# Designing a minibinder against a TonB C-terminal domain-containing protein

The target was a TonB C-terminal domain-containing protein from Alphaproteobacteria.

Target sequence: MGTAPNGEPLYAAEWYREPEEAMMRAYLSTSRGPGWGLIACRTAPDYRVEDCVALAEYPEGSQINRSVLAAAWEFRVRPPRRGGRLMVGSWVRIRIDYGLGRH

Starting binder sequence: GKTVYVFVINTGDGRLMFVLFEVPADVELDEDDFDEMEAEAEEIAEEMGFDLSETPYKVNLLAFDEDGNLIYRRYREKEPQ

Predicted complex (target, then binder):
Amino acid sequence: MGTAPNGEPLYAAEWYREPEEAMMRAYLSTSRGPGWGLIACRTAPDYRVEDCVALAEYPEGSQINRSVLAAAWEFRVRPPRRGGRLMVGSWVRIRIDYGLGRH
Amino acid sequence: GKTVYVFVINTGDGRLMFVLFEVPADVELDEDDFDEMEAEAEEIAEEMGFDLSETPYKVNLLAFDEDGNLIYRRYREKEPQ
């Protein structure tokens, strides 16, 4: 899928615990949406992530990734597995999308 | 004021889709309305590239009043569309 900043594989994250919606609403702004942000993070003990960096966002220049990075301390993801073992320290990608309903 | 309804779609692959609806606070909605909004949120997610057709996924609905207080929540596990 992609390459981490350290040259290792970048895996799709698996949520251990989804971020709380109230907090995500506070970080995400509808004034810049709809759109998405994509970041890479290094997995850490206790399902945390560290060293997150922005990879891409849409709309380009929307600053969605500033919001996603600010919220990343709340993210809890399962580290990638190899042979059934959790590879703490491996890198994952996380994507947050948001859209506006009209109903 | 407005009531904000947030649908959060989780496909389990490191993506979360948040779909926000702002509804006048004096409009009362029921479960049929929430089902219609959920379907719209799923359509929006698919338009943005989510694939809801292959694996089970989760949908959380939360509603916040004009002061930001959580006033409603609903959780569903969904089979592929």
């Amino acid at each position: 899928m992609g390459t981490a900043p350290n040259g290792e594989p970048l895996y799709a994250a698996e949520w251990y615990r989804e971020p709380e919606e109230a907090m995500m609403r506070a970080y995400l702004s509808t004034s810049r949406g709809p759109g998405w942000g994509l970041i890479a993070c290094r997995t850490a003990p206790d399902y945390r992530v560290e060293d997150c960096v922005a990879l891409a966002e849409y709309p380009e220049g929307s600053q969605i990734n500033r919001s996603v990075l600010a919220a990343a301390w709340e993210f809890r993801v399962r580290p990638p597995r190899r042979g059934g073992r959790l590879m703490v320290g491996s890198w994952v990608r996380i994507r947050i999308d948001y859209g506006l309903g009209r109903h | 004021g407005k009531t904000v309804y947030v649908f959060v779609i989780n496909t389990g692959d490191g993506r979360l889709m948040f779909v926000l609806f702002e509804v006048p606070a004096d409009v009362e909605l029921d479960e049929d309305d929430f089902d219609e909004m959920e379907a719209e949120a799923e359509e929006i997610a698919e338009e943005m590239g989510f694939d809801l057709s292959e694996t089970p996924y989760k949908v959380n609905l939360l509603a916040f009043d004009e002061d930001g207080n959580l006033i409603y929540r609903r959780y569903r596990e969904k089979e592929p569309q």

Every structure and every verdict on binding came from computational prediction, with nothing measured.

## The pairing strand and its approach loop

Round 1 changed the binder's G to R at position 12 and M to S at position 37. Loop residue G12 had grazed target A13, and helical M37 had rested against target H103. With both mutations installed, the binder was predicted to be equivalent to the start, which remained the reference, the design to beat. Neither new residue held a steady contact and binder G14 lost its backbone hydrogen bonds to the target, but new packing farther along strand 2 may have compensated.

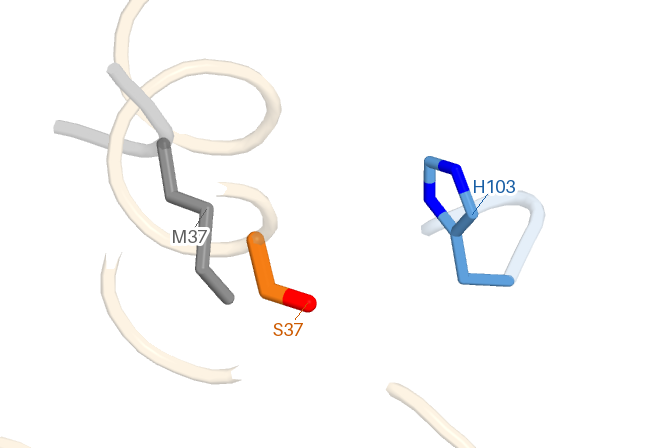
M to S at position 37 beside target H103, with the old side chain gray, the new one orange and the target blue. Dashes in these pictures mark polar contacts in a single prediction; a bond that most other predictions lack is treated as absent in the text.

Round 2 changed L to Q at position 16 and L to V at position 20, both in strand 2, which paired with the target backbone. L16 had also touched target W15, E18, P19 and I96. The variant showed improved predicted binding and became the reference. Q16 hydrogen-bonded to the backbone of target P19, V20 met target Y98, and binder E40 and K58 gained salt bridges to target R102 and E18, respectively. Neither mutation could be credited alone.

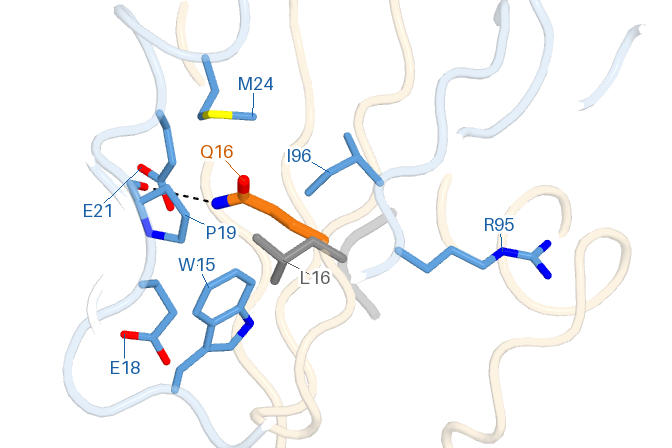
L to Q at position 16 among target W15, E18, P19 and I96.

Round 3 changed V to P at position 20, where valine had touched target Y98 and made backbone hydrogen bonds with target G99 and G101. This variant was expected to bind far more weakly than the reference and was dropped. Proline packed against target Y98 and L100, but the bond to G99 disappeared. Lacking an amide hydrogen, it probably interrupted the strand pairing.

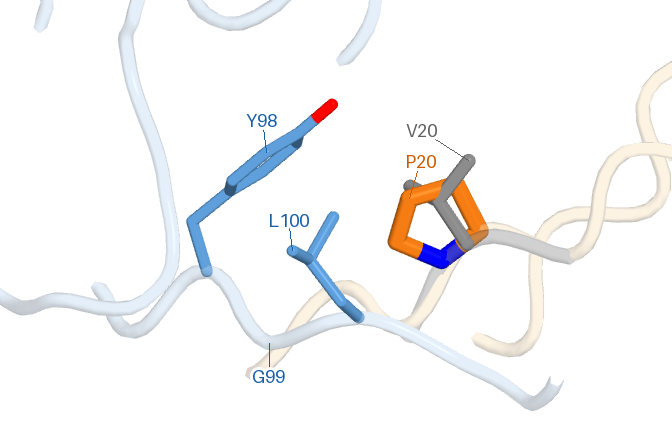
V to P at position 20 beside target Y98, G99 and L100.

Round 4 changed D to E at position 13, a loop site that had only brushed target A13 and W15. With glutamate installed, the design was predicted to be a superior binder and became the reference. E13 made a backbone hydrogen bond to target W15. Since the charge was unchanged, the longer side chain may have suited a loop shape that allowed this bond.

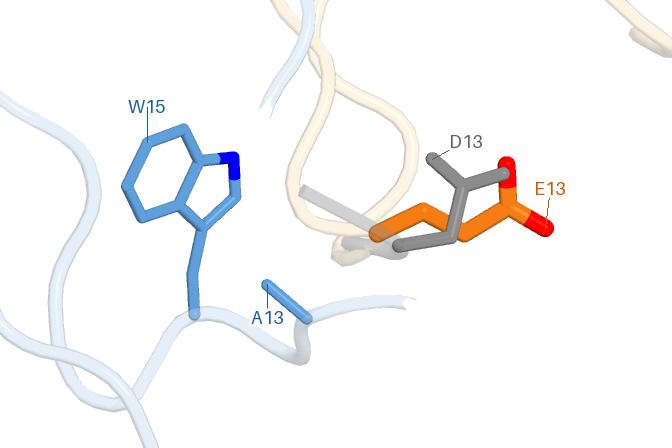
D to E at position 13 near target A13 and W15.

## The sheet face and the acidic patch

Round 5 changed Q to A at position 16 and L to Y at position 62. Q16 had paired with target R95 and D97, while L62, in strand 3, had touched target E21 and A22. The variant showed reduced predicted binding and was discarded. The pairing survived and Y62 lay against target E20 and E21, but binder V8 and N10 lost their contacts with that E21. Either mutation might have shifted the sheet.

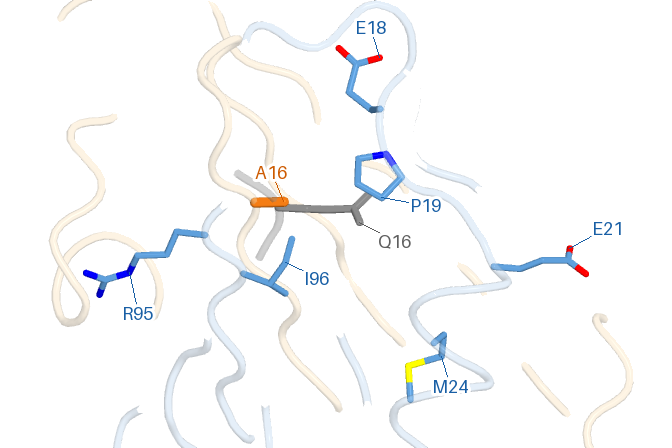
Q to A at position 16 near target E18, P19, R95 and I96.

Round 6 changed L to R at position 62, again replacing the leucine beside target E21 and A22. Weaker binding was expected, so the reference stood. R62 formed a salt bridge with target E20 and touched target M24, but binder F18 lost target R25 and L28. The new charge pair apparently did not repay the disturbed packing.

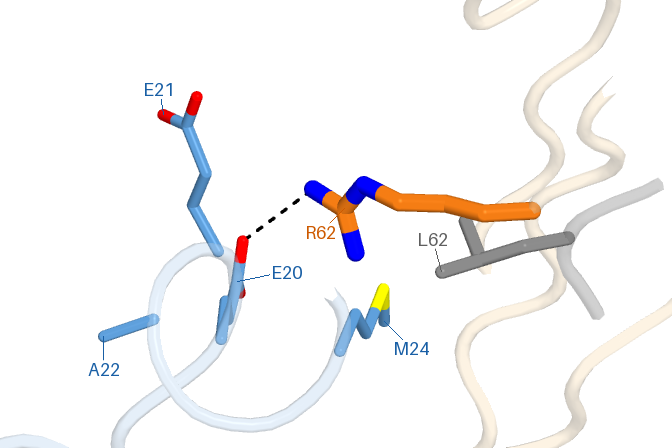
L to R at position 62 near target E20, E21, A22 and M24.

Round 7 changed K to M at position 58, a strand 3 site that had formed a salt bridge with target E18. With methionine installed, the binder was predicted to be far inferior, and lysine stayed. M58 found no lasting contact. Methionine is similar in size but uncharged, so the lost bridge probably explained the drop, despite a new one between binder R73 and target E20.

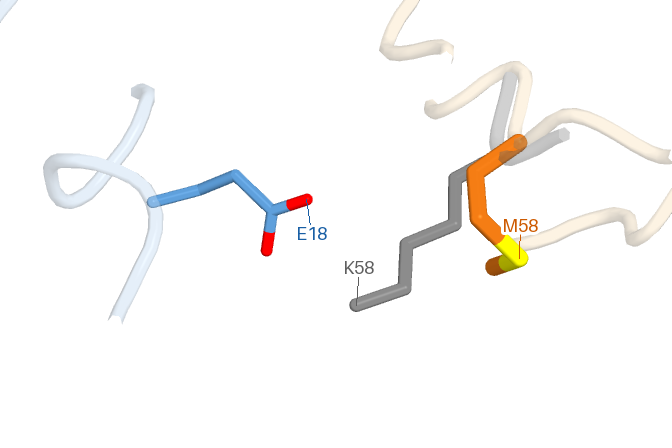
K to M at position 58 beside target E18.

## The central strand and its flanks

Round 8 changed G to S at position 12 and F to I at position 50, both in loops. G12 had shared a backbone hydrogen bond with target W15, and F50 had leaned on target D97. The variant showed greatly reduced predicted binding and was set aside. S12 and its neighbor E13 lost the bonds to target W15, and I50 scarcely reached D97. The loss of glycine's flexibility, of the aromatic ring, or of both could have been responsible.

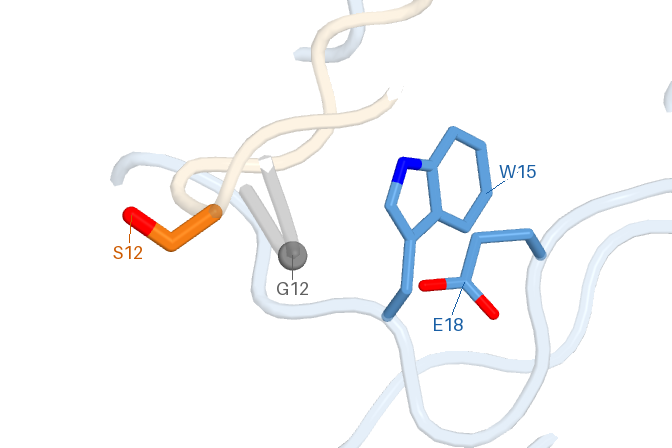
G to S at position 12 near target W15 and E18.

Round 9 changed R to W at position 15 and Q to I at position 16. R15 had formed a salt bridge with target D97 while lying against the like-charged target R95, and Q16 had paired with both backbones. The variant was expected to bind more tightly and became the reference. The new tryptophan packed against both residues and hydrogen-bonded to D97, while I16 added contacts with target W15, E18 and P19. Restored hydrophobic packing at position 16 plausibly helped, though it was not tested alone.

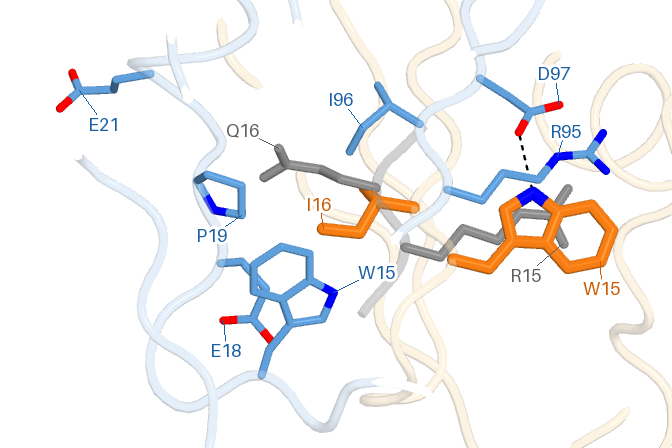
R to W at position 15 and Q to I at position 16 among target W15, E18, P19, R95 and D97.

Round 10 changed N to P at position 10, V to A at position 19 and V to E at position 20. N10 had grazed target E18, and V19 target G99 to G101, while V20 had joined the pairing and touched target M24 and Y27. With these installed, the binder was predicted to be far inferior and was dropped. No reliable bound arrangement emerged, so contacts could not explain the result. Proline in a strand and charge at a hydrophobic site were both plausible liabilities.

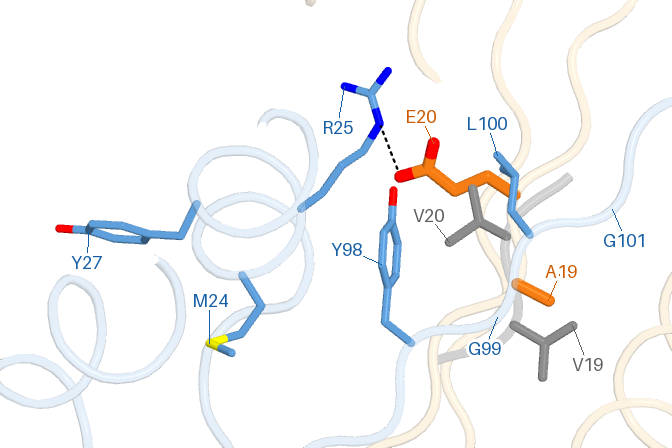
V to A at position 19 and V to E at position 20 near target M24, Y27 and G99 to G101.

Round 11 changed V to Y at position 19, L to A at position 29 and M to S at position 37. V19 had skimmed target G99 to G101, while M37 and, faintly, loop residue L29 had touched target H103. The variant showed greatly reduced predicted binding, leaving the reference in place. It could not be positioned on the target with confidence, and the cause remained unresolved.

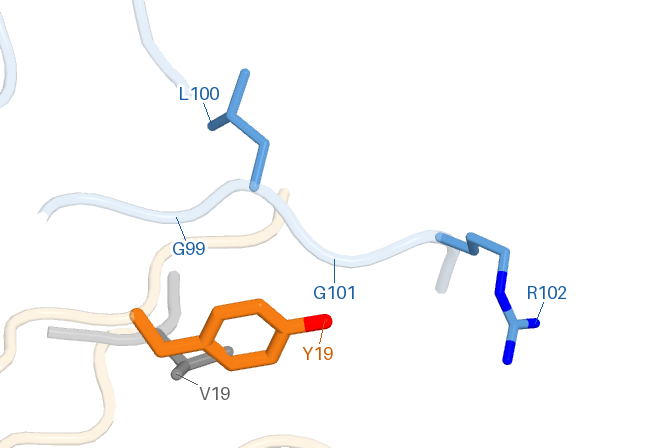
V to Y at position 19 beside target G99 to R102.

Round 12 changed G to A at position 14 and M to F at position 48. G14 had made backbone bonds with target A13 and R95, and helical M48 had touched target D97 and Y98. Tighter binding was expected, and both mutations were carried forward. A14 kept its bonds and added packing against target W15 and I94, while F48 extended to target G35, W36 and G99. Both larger side chains probably filled spare room beside the paired strands.

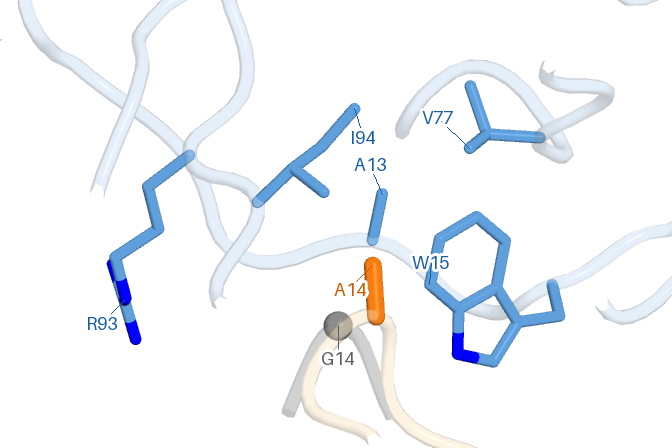
G to A at position 14 among target A13, W15 and I94.

Round 13 changed W to Q at position 15 and M to Y at position 17. Both old residues had touched target D97, and the tryptophan had also covered target R95. With the pair installed, the binder was predicted to be far inferior and was discarded. Q15 kept the hydrogen bond to D97 but no longer packed against it, while Y17 still touched it. These modest contact changes did not account for so large a drop.

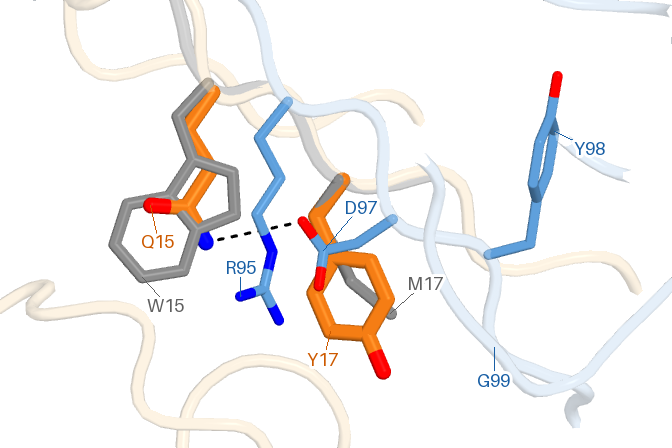
W to Q at position 15 and M to Y at position 17 near target R95, D97 and Y98.

## The sheet against the target helix and strand

Round 14 changed V to F at position 4 and V to I at position 6, strand 1 sites that had touched target L28 and M24, respectively. The variant showed reduced predicted binding and was not kept. F4 spread over target M24, Y27 and L28, and I6 stayed on M24, but binder F18 lost that methionine and binder G12 lost its bond to target W15. The added bulk may have displaced the sheet.

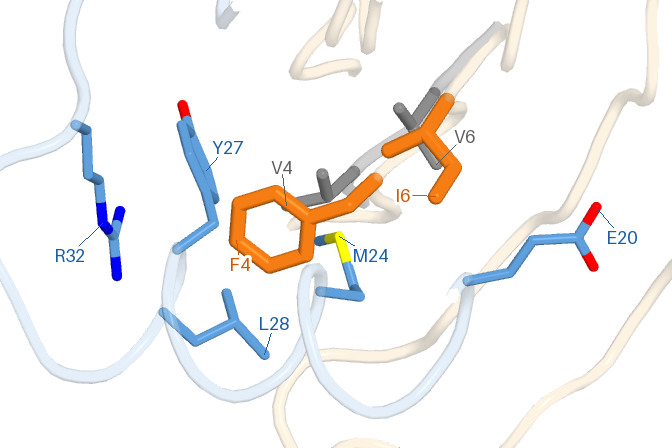
V to F at position 4 and V to I at position 6 against target M24, Y27 and L28.

Round 15 changed L to A at position 62, where leucine by then only grazed target E20. The variant was expected to bind more weakly, so leucine stayed. A62 touched target E21, while binder V6 lost target M24 and binder V8 and F18 lost target E20. Leucine perhaps helped seat the sheet despite making little direct contact.

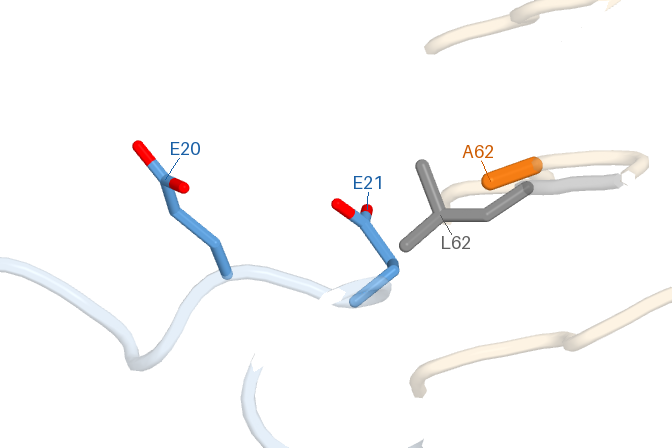
L to A at position 62 beside target E20 and E21.

Round 16 changed A to I at position 14 and V to Y at position 20. Besides pairing, A14 had touched target W15 and I94, and V20 target Y27. With both installed, the binder was predicted to be far inferior and was rejected. I14 added contacts including target E14 and V77, and Y20 hydrogen-bonded to the backbone of target E21 and R25, but binder V6, V8 and G12 lost contacts. One or both side chains were probably too large.

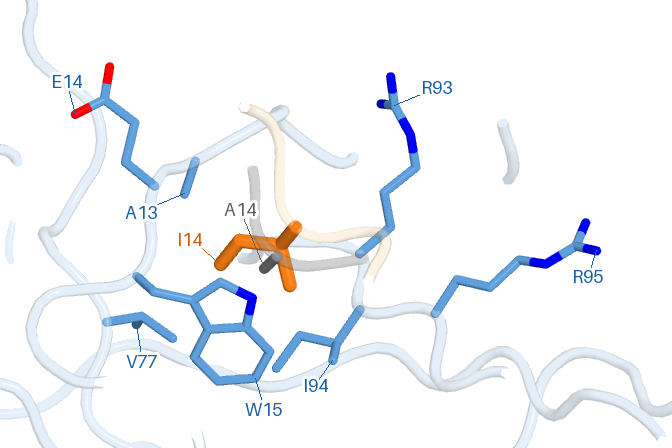
A to I at position 14 among target E14, W15, V77 and I94.

Round 17 changed N to S at position 10, W to R at position 15 and F to Y at position 50. N10 had brushed target E18 and F50 target D97, while the tryptophan had engaged target R95 and D97. The variant showed improved predicted binding and became the reference. S10 hydrogen-bonded to target E18, and target D97 gained a salt bridge from R15 and a hydrogen bond from Y50. Better partners for these carboxylates probably outweighed renewed repulsion from target R95, though no mutation was isolated.

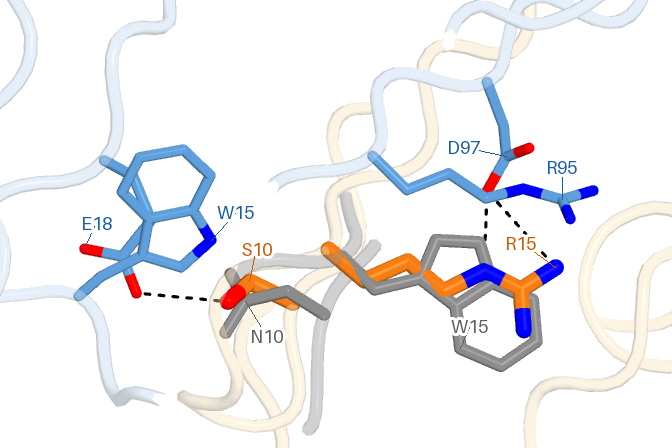
N to S at position 10 and W to R at position 15 near target W15, E18, R95 and D97.

Round 18 changed V to H at position 4 and V to Y at position 8, whose valines had touched target L28 and E20, respectively. The variant was expected to bind more weakly than the reference and was dropped. H4 kept its contact and Y8 added a hydrogen bond to target E20, but binder F18 lost its packing and binder N60 its hydrogen bond there. The tyrosine may have displaced existing partners.

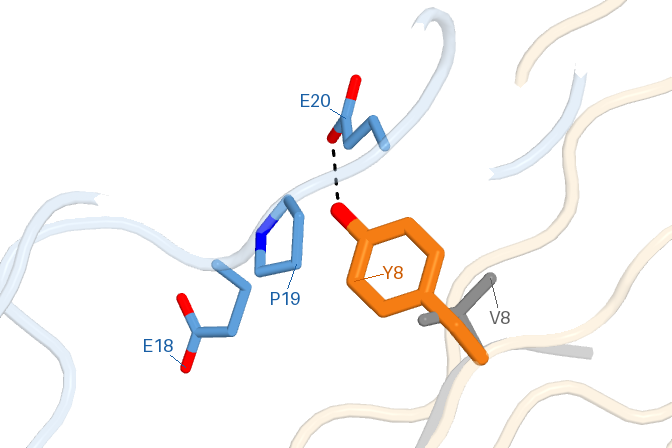
V to Y at position 8 near target E18, P19 and E20.

## The whole interface

The best design came from round 17. Its complex was modelled with confidence, and its predicted binding was far better than that of the start.

Final binder sequence: GKTVYVFVISTGEARIMFVVFEVPADVELDEDDFDEMEAEAEEIAEEFGYDLSETPYKVNLLAFDEDGNLIYRRYREKEPQ

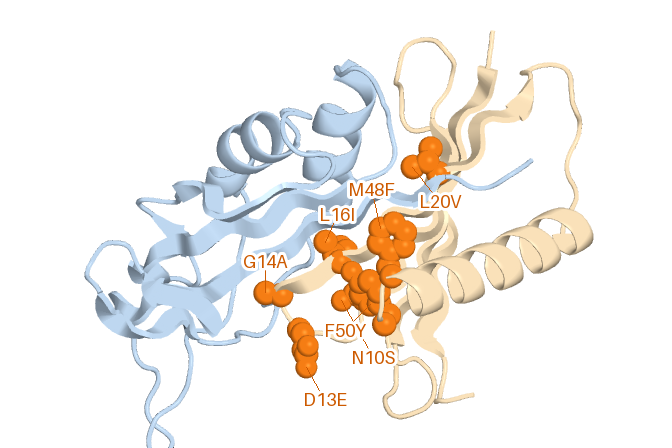
The final complex, with the target pale blue, the binder pale orange and side chains that differ from the start as orange spheres.

The predictions favored unbroken backbone pairing of binder positions 14, 16, 18 and 20 with target R95, D97, G99 and G101. The preferred side chains there were hydrophobic and fitted to their sites: small A14, branched I16, aromatic F18 and compact V20. Binder G12 and E13 held the loop against target W15, and aromatic F48 covered target D97 to G99.

Around this core, the predictions favored positive charges and hydrogen bond donors facing the target's acids, with binder K58 and S10 at target E18, and binder R15 and Y50 at target D97. Toward the target helix, they favored valines at positions 4, 6 and 8 and leucine at 62. Single mutations supported binder E13, V20, K58 and L62, whereas the other preferences rested on combined mutations or contacts alone. The predictions disfavored proline in the pairing strand, loss of the charge at position 58, and bulky replacements that gained local contacts at their neighbors' expense.